The target is a DUF3168 domain-containing protein from Eubacteriales, a member of a family named for its unknown function. The binder is an antibody Fv, one heavy-chain and one light-chain variable domain, numbered sequentially along each chain. Structures and binding outcomes alike are computed by a prediction model; nothing here is measured.

Target sequence: MIEEILKDALQQVDGLAGKVYKLAAPKDATAPYAVFGKHDDTELQDLDGGTGFWTGNLELHLLAANYAALKALEQGVKRACRTAEGKVTADGLEVCEMRARVAETEEALPNTKLEHSEMEVTASWLET

Starting binder: VH: EVKLQESGGGLVQPGGSLKLSCATSGFTFNLLVMYWVRQTPEKRLEWVAYIITVNLKEYYPDTVKGRFTISRDNAKNTLYLQMSRLKSEDTAMYYCARLILRQGSLYWGQGTTVTVSS VL: DIVLTQSPSSLSASLGDTITITCHASQNVNDKLSWYQQKPGNIPKLLIYKASNLQTGVPSRFSGSGSGTGFTLTISSLQPEDIATYYCQQANGNSLTFGGGTKLEIK

Predicted structure:
């Protein structure tokens, strides 16, 4: 699963080891942490049907105690996603490209002291 | 297209209970701050609960605290509002809504009517 | 909670008029103020977000201005379909709050 490669890469970011969650963090989670959402995957089609080449977008949320920590996480995530390129999943998916970008400037979450950033992770991969 | 569809409204006597549901479809990849907002017969809009889906923290105004519980089933992408010890002043149209954080605006569901009457 | 006070509570105007509706916040909400139109039997429809940004598909005769605690919705060249109730809503506090609404009638 491409999500496993993303999760492994994100856990290499300083402060995120063991703090990368799918869909929701535990209520007792402490900053920093990352939460990634569901993703859309699209297979490139040709005249014979599917090509085995896929693209996907994943929504990623970073939470940090302050603005400086948040910006450091963003930079770490961008670098970590690049290290995923060329890796192969256990089920034979080869990552061709993985890029992270800040999708929009986000406001702080309501009723919390956490700084929040939304990032978009764009990936492409081949079935082998 | 994103769709929020509420259900579970109806007529209930004072002191009764009701569980509202909000089925979400067409959502792909959003951090969700989800609200239940009600519109009274006098057309006033007021929030009654919200949940931050990233960390599952729940928030309530004093008017419903201890009587209403918001929850989300991540596996079913369904938002709930458990209402108990209902009062006549809880009579309203109840909307499920998603807060669009960068805009500060709401994406509204269709609403479900709750009537609390003897 | 941040209290939003809308003025006027009701308004009667003629076709073609320009009208203004105000929303005063009890605390600073920066630019996190939205305006909604609600016609009878319908759900609220977003008009303006972040004080002055026109939502896609909303006619340009609607405009919003203000920041901090004072905000204005302006509707120019009133049309018959503008009969509705208008609400402001803020998103800068710990929770969303709404104005009391302004009912617009056209003579």
């Amino acid at each position: 699963m491409i999500e496993e490669i993303l999760k492994d890469a994100l856990q290499q970011v300083d402060g995120l080891a063991g703090k990368v969650y799918k869909l929701a963090a535990p209520k007792d989670a402490t900053a920093p942490y990352a939460v990634f959402g569901k993703h859309d995957d699209t297979e490139l089609q040709d005249l014979d049907g599917g090509t085995g080449f896929w693209t996907g977008n994943l929504e990623l949320h970073l939470l940090a105690a302050n603005y400086a920590a948040l910006k450091a996480l963003e930079q770490g995530v961008k670098r970590a996603c690049r290290t995923a390129e060329g890796k192969v999943t256990a089920d034979g998916l080869e990552v061709c490209e993985m890029r992270a970008r800040v999708a929009e400037t986000e406001e702080a979450l309501p009723n919390t002291k956490l700084e929040h950033s939304e990032m978009e992770v764009t990936a492409s991969w081949l079935e082998t | 297209e994103v769709k929020l569809q509420e259900s579970g409204g109806g007529l209930v006597q004072p002191g009764g209970s009701l569980k509202l549901s909000c089925a979400t479809s067409g959502f792909t990849f959003n951090l969700l701050v989800m609200y239940w907002v009600r519109q009274t017969p006098e057309k006033r809009l007021e929030w009654v609960a919200y949940i931050i889906t990233v960390n599952l923290k729940e928030y309530y105004p004093d008017t419903v605290k201890g009587r209403f519980t918001i929850s989300r089933d991540n596996a079913k992408n369904t938002l709930y509002l458990q209402m108990s010890r209902l009062k006549s002043e809880d009579t309203a149209m109840y909307y499920c809504a998603r807060l669009i954080l960068r805009q500060g605006s709401l994406y509204w569901g269709q609403g479900t009517t709750v009537t609390v009457s003897s | 909670d941040i209290v939003l006070t809308q003025s006027p509570s009701s308004l009667s105007a003629s076709l073609g008029d320009t009208i203004t509706i105000t929303c005063h916040a009890s605390q600073n909400v920066n630019d996190k103020l939205s305006w909604y139109q609600q016609k009878p039997g319908n759900i609220p429809k977003l008009l303006i977000y972040k004080a002055s940004n026109l939502q896609t598909g909303v006619p340009s005769r609607f405009s919003g201005s203000g920041s901090g605690t004072g905000f204005t919705l302006t509707i120019s060249s009133l049309q018959p379909e503008d009969i509705a109730t208008y609400y402001c809503q803020q998103a800068n506090g710990n929770s969303l709050t709404f104005g009391g609404g302004t009912k617009l009638e056209i003579k």

The site combines strands and loops. The strands offer nonpolar target residues such as Val35, Leu60, Leu63 and Met119, alongside Tyr33, His61, His116 and the acids Glu59, Glu104, Glu118 and Glu120. The loops add Leu23 to Lys27, Lys38 and the stretch from Glu106 to Leu114, which includes Pro110 and Asn111. A binder therefore meets greasy patches, many negative charges and a few positive ones.

In the starting model the heavy chain does most of the work. Its Val54 pairs backbone to backbone with target Ala25 and rests on Val35 and Leu63. Val33 and Tyr50 cover Pro110, Tyr59 lies against Asn111, and Glu58 forms a salt bridge with Lys27. From the light chain, Lys32 forms a salt bridge with Glu107, and Asn94 touches Asn111. This binder is the first reference; each round changes the current reference, which is replaced only when a design is predicted to be better.

## Round 1: heavy-chain L56R

The substitution is L56R in the second heavy-chain loop (CDR-H2). In the reference, Leu56 sits against target Ala24.

When L56R is introduced into the reference, binding to the target is predicted to hold steady. The reference is unchanged.

Arg56 still covers Ala24 and now also reaches Lys27. One likely reading is that the extra contact brings little because arginine and lysine are both positively charged.

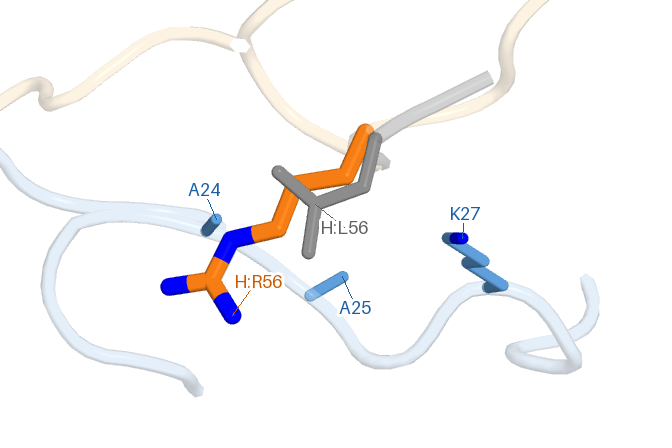
Heavy-chain L56R beside target residues Ala24, Ala25 and Lys27, with the old side chain in gray, the new one in orange and the target in blue. Dashes in these pictures mark polar contacts in a single prediction; some don't hold up in repeat predictions, and the text doesn't count them.

## Round 2: light-chain G93S

The substitution is G93S in the third light-chain loop (CDR-L3). Gly93 makes no lasting contact with the target, though its neighbor Asn94 does.

Introduced into this binder, G93S is predicted to be a large setback for binding. The reference stays.

The model cannot place the new complex with confidence, so there are no contacts to interpret. Glycine has no side chain, and the loop may not tolerate even serine's small one, but the contacts cannot confirm this.

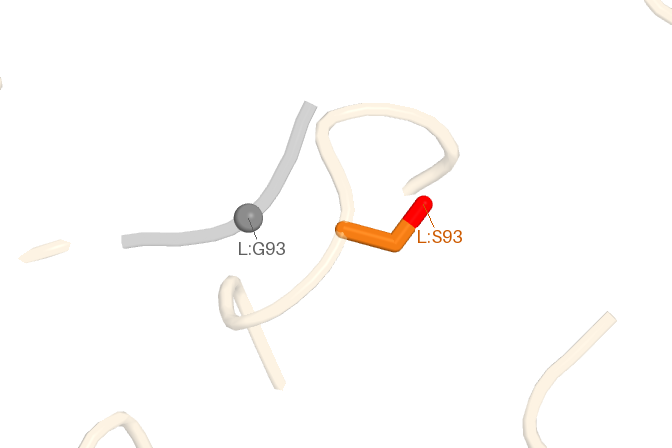
Light-chain G93S, with no target residue close enough to be drawn.

## Round 3: heavy-chain R102F

The substitution is R102F in the third heavy-chain loop (CDR-H3). Arg102 lies against target Glu104.

There is reason to expect that R102F makes binding to the target weaker. The reference stays.

Phe102 only grazes Glu104, Thr105 and Glu107, while heavy-chain Asn74 picks up a contact with Leu23. The likely cost is the lost positive charge: phenylalanine has nothing to offer a cluster of acids.

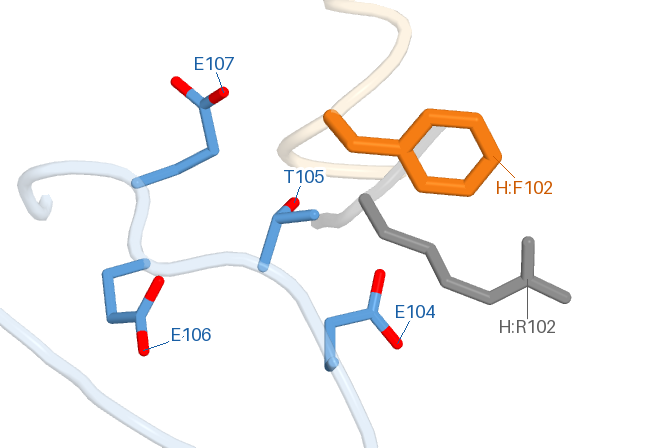
Heavy-chain R102F beside target residues Glu104, Thr105, Glu106 and Glu107.

## Round 4: heavy-chain F29H

The substitution is F29H in the first heavy-chain loop (CDR-H1). Phe29 touches target Gly37 and Glu59.

When F29H is introduced into the reference, binding to the target is predicted to improve. This design becomes the new reference.

His29 keeps Glu59 and gives up Gly37. A polar ring that can carry positive charge may suit an acidic neighbor better than a purely greasy one, at least in this version of the binder.

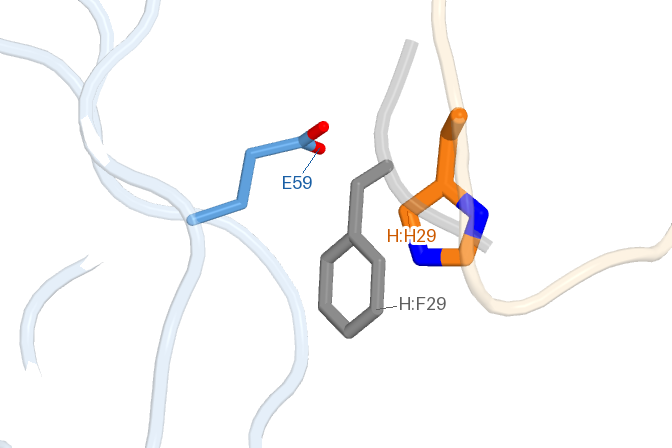
Heavy-chain F29H beside target residue Glu59, with the old binder laid onto the new pose.

## Round 5: heavy-chain L32F + Y59F + R102K

Three heavy-chain substitutions arrive together: L32F in CDR-H1, Y59F in CDR-H2 and R102K in CDR-H3. In the reference, Leu32 rests on target His116, Tyr59 on Asn111, and Arg102 forms a salt bridge with Glu104.

Introduced into this binder, L32F + Y59F + R102K is predicted to be a large setback for binding. The reference stays.

Phe32 spreads over His61, Leu109 and His116, and Phe59 keeps Asn111. Lys102 still touches Glu104, but without the salt bridge. That loss may contribute, yet this round alone cannot divide the blame among the three.

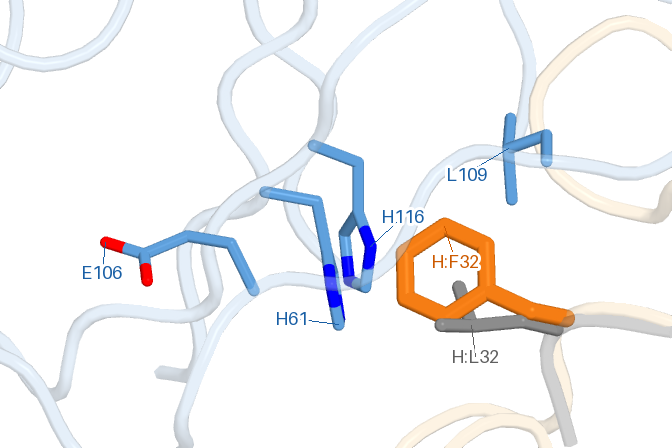
Heavy-chain L32F beside target residues His61, Glu106, Leu109 and His116.

## Round 6: heavy-chain H29F + Q103R, light-chain D31N

The substitutions are H29F and Q103R in the heavy chain and D31N in CDR-L1 of the light chain. His29 touches target Glu59; heavy-chain Gln103 and light-chain Asp31 have no lasting contact.

There is reason to expect that H29F + Q103R + D31N makes binding to the target weaker. The reference stays.

Phe29 moves onto Leu23, Gly37 and His61, leaving Glu59, while Arg103 and Asn31 remain without lasting contacts. The visible change is at position 29, but the other two substitutions alter charge and may matter too.

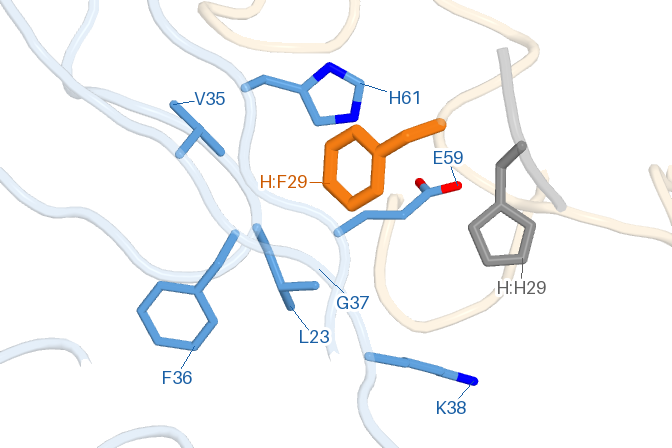
Heavy-chain H29F beside target residues Leu23, Val35, Phe36, Gly37, Lys38, Glu59 and His61.

## Round 7: heavy-chain L32F

L32F now comes alone. Leu32 rests on target His116.

When L32F is introduced into the reference, binding to the target is predicted to decline sharply. The reference stays.

Phe32 touches both His61 and His116, heavy-chain Asn30 gains a hydrogen bond to His61, and Arg102 rests on Glu104. Val54, however, loses His61. The added contacts do not explain the drop; the larger ring may simply crowd this spot. L32F is therefore enough by itself to account for a large loss like that of round 5.

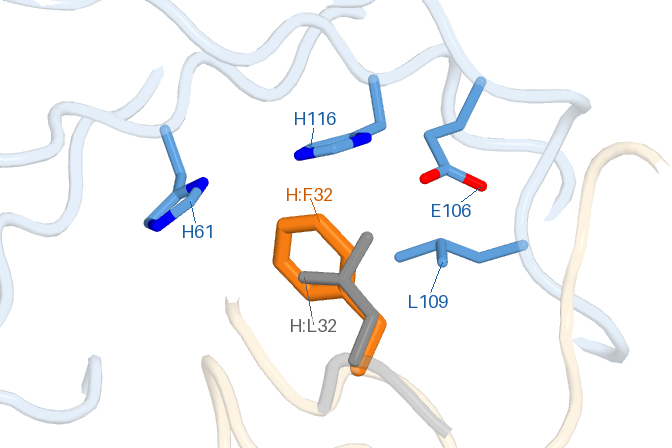
Heavy-chain L32F beside target residues His61, Glu106, Leu109 and His116.

## Round 8: heavy-chain V33E

The substitution is V33E in CDR-H1. Val33 covers target Pro110, sharing it with heavy-chain Tyr50.

Introduced into this binder, V33E is predicted to be a large setback for binding. The reference stays.

Glu33 still touches Pro110, but Tyr50 lets go of it. His29 gains Glu118, and light-chain Asn94 gains a backbone hydrogen bond to Asn111, without rescuing the design. A charged side chain is probably a poor partner for nonpolar proline.

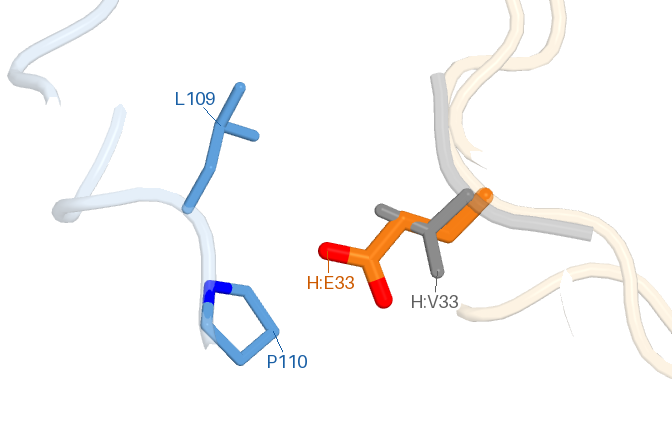
Heavy-chain V33E beside target residues Leu109 and Pro110.

## Round 9: heavy-chain K57Q

The substitution is K57Q in CDR-H2. Lys57 makes only slight contact with target Lys27 and Thr112.

There is reason to expect that K57Q makes binding to the target stronger. This design becomes the new reference.

The side chain of Gln57 hydrogen-bonds to the backbone of Lys27, and heavy-chain Asn74 now touches Leu23. Glutamine likely helps by removing one of two like charges while still offering a polar group.

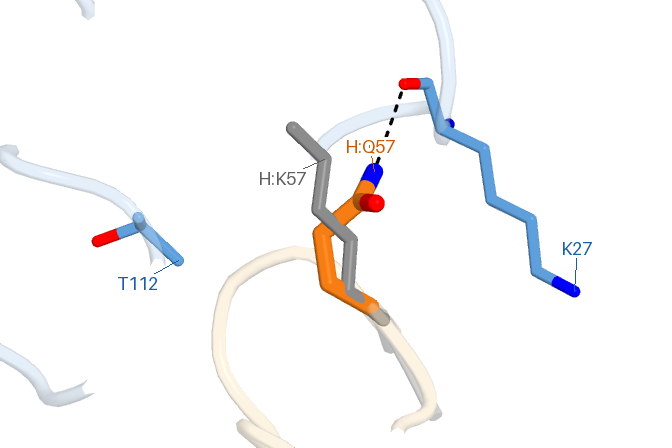
Heavy-chain K57Q beside target residues Lys27 and Thr112.

## Round 10: heavy-chain N30S + T53V + Y59S

The three heavy-chain substitutions are N30S in CDR-H1 and T53V and Y59S in CDR-H2. Asn30 hydrogen-bonds to target Glu59 through its backbone, Thr53 lightly brushes Leu23 and Ala24, and Tyr59 lies against Asn111.

When N30S + T53V + Y59S is introduced into the reference, binding to the target is predicted to decline sharply. The reference stays.

Ser30 keeps the backbone bond and Val53 the same light touch. Ser59 has only a faint contact with Asn111, Tyr50 loses Pro110, and Arg102 gains Thr105. Losing tyrosine's broad ring at position 59 is a plausible cause, though no round tests it alone.

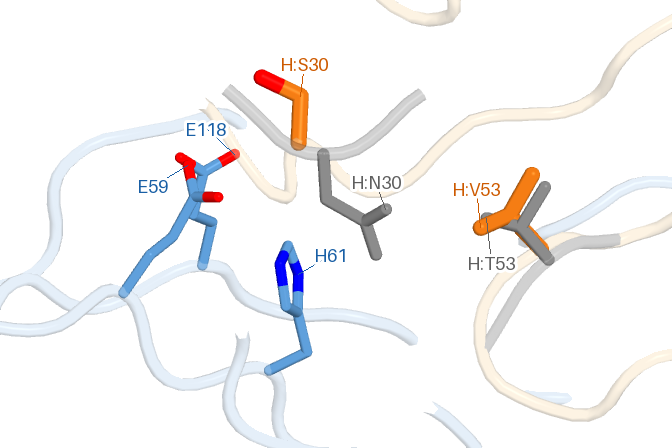
Heavy-chain N30S and T53V beside target residues Glu59, His61 and Glu118.

## Round 11: heavy-chain V54Y

The substitution is V54Y in CDR-H2. Val54 pairs through its backbone with target Ala25 and rests on Val35, His61 and Leu63.

Introduced into this binder, V54Y is predicted to be a large setback for binding. The reference stays.

Tyr54 keeps the backbone pairing, Val35 and Leu63, but loses His61. Its neighbors lose more: Ile52 its contact with Leu109, Asn55 its hydrogen bond to Tyr33, and Gln57 its bond to the Lys27 backbone. The bulkier side chain probably disturbs the loop around it.

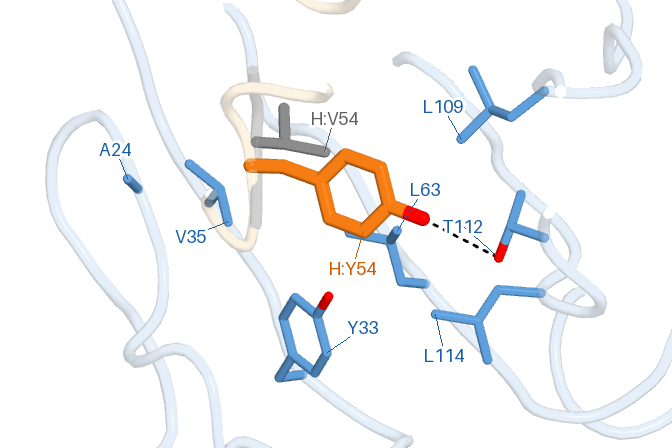
Heavy-chain V54Y beside target residues Ala24, Tyr33, Val35, Leu63, Leu109, Thr112 and Leu114.

## Round 12: heavy-chain V33Y + N55Y, light-chain K32N

The substitutions are V33Y and N55Y in the heavy chain and K32N in the light chain. Val33 covers target Pro110, Asn55 hydrogen-bonds to Tyr33, and light-chain Lys32 forms a salt bridge with Glu107.

There is reason to expect that V33Y + N55Y + K32N makes binding to the target much weaker. The reference stays.

The model offers no trustworthy placement, so the new contacts cannot be read. K32N does remove the charge that pairs with Glu107, but its share of the loss is unknown.

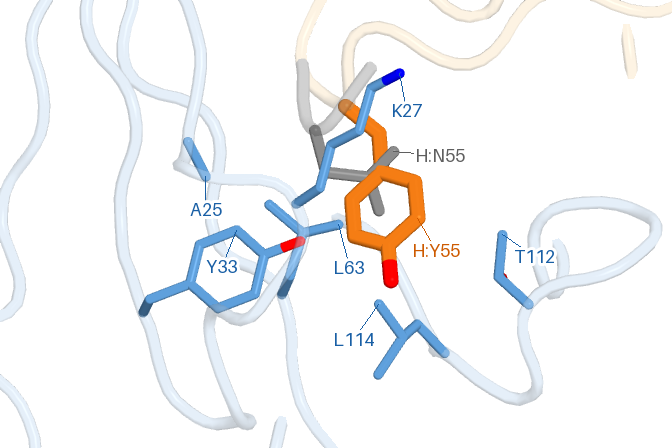
Heavy-chain N55Y beside target residues Ala25, Lys27, Tyr33, Leu63, Thr112 and Leu114.

## Round 13: heavy-chain H29F + L31P + R102K

The three heavy-chain substitutions are H29F and L31P in CDR-H1 and R102K in CDR-H3. His29 hydrogen-bonds to target Glu59 and Glu118, Leu31 has no lasting contact, and Arg102 touches Glu104 and forms a salt bridge with it.

When H29F + L31P + R102K is introduced into the reference, binding to the target is predicted to improve. This design becomes the new reference.

Phe29 now covers Glu59, Ala103, Glu118 and Met119, and Lys102 keeps the salt bridge. Heavy-chain Ala75 gains a backbone hydrogen bond to Lys38, while Val54 loses Val35. Phenylalanine's nonpolar contact with Ala103 and Met119 may help, but the three effects are not separated.

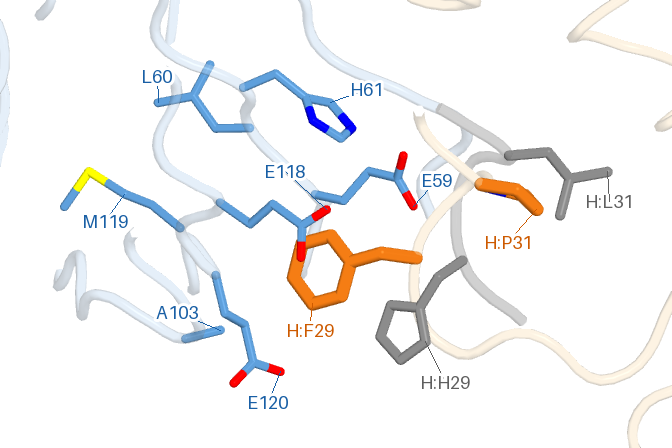
Heavy-chain H29F and L31P beside target residues Glu59, Leu60, His61, Ala103, Glu118, Met119 and Glu120.

## Round 14: light-chain A91S

The substitution is A91S in CDR-L3. Ala91 has no lasting contact with the target.

Introduced into this binder, A91S is predicted to be a neutral change for binding. The reference stays.

Ser91 makes no lasting contact either, which fits a small change away from the interface.

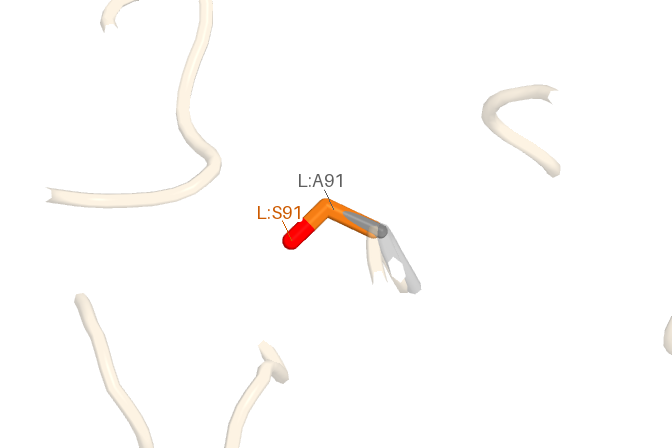
Light-chain A91S, with no target residue close enough to be drawn.

## The final design and what the target wants

The best design overall is the one from round 13, predicted to bind far better than the starting binder. Position 29 has returned to phenylalanine, so the net differences are L31P, K57Q and R102K, all in the heavy chain.

Final binder: VH: EVKLQESGGGLVQPGGSLKLSCATSGFTFNPLVMYWVRQTPEKRLEWVAYIITVNLQEYYPDTVKGRFTISRDNAKNTLYLQMSRLKSEDTAMYYCARLILKQGSLYWGQGTTVTVSS VL: DIVLTQSPSSLSASLGDTITITCHASQNVNDKLSWYQQKPGNIPKLLIYKASNLQTGVPSRFSGSGSGTGFTLTISSLQPEDIATYYCQQANGNSLTFGGGTKLEIK

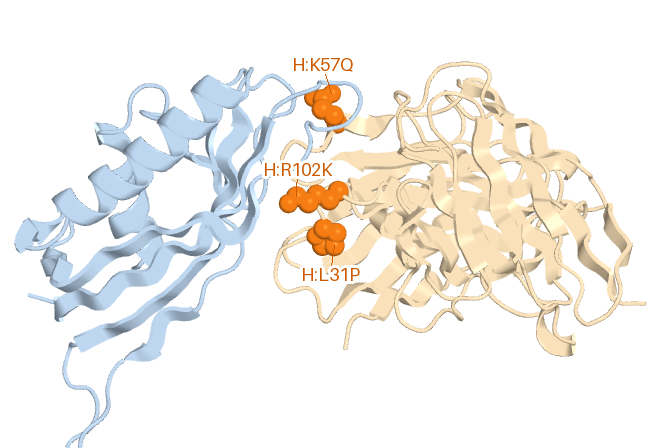
The whole final complex, with the target in pale blue, the binder in pale orange and the side chains that differ from the start as orange spheres.

The predictions favor a heavy-chain core of compact, nonpolar side chains. Leu32 faces target His116, Val33 faces Pro110, and Val54 lies over His61 and Leu63. Phenylalanine at 32, glutamate at 33 and tyrosine at 54 each cost a great deal when tried alone, so extra bulk or charge here is best avoided.

Around that core, charge and polarity should match the target. Position 102 favors a positive side chain facing Glu104: phenylalanine is worse, while lysine appears in the best design, though only tested with other changes. At 57, glutamine beside Lys27 is preferred to lysine. Position 56 tolerates leucine or arginine over Ala24.

Other lessons are less certain. Position 29 accepts histidine or phenylalanine depending on its surroundings. Tyr59 against Asn111, Asn55 with Tyr33 and light-chain Lys32 with Glu107 look worth keeping, but their replacements were tested only in groups. In the light chain, Gly93 is best left alone despite touching nothing, a reminder that a residue can matter without contacting the target.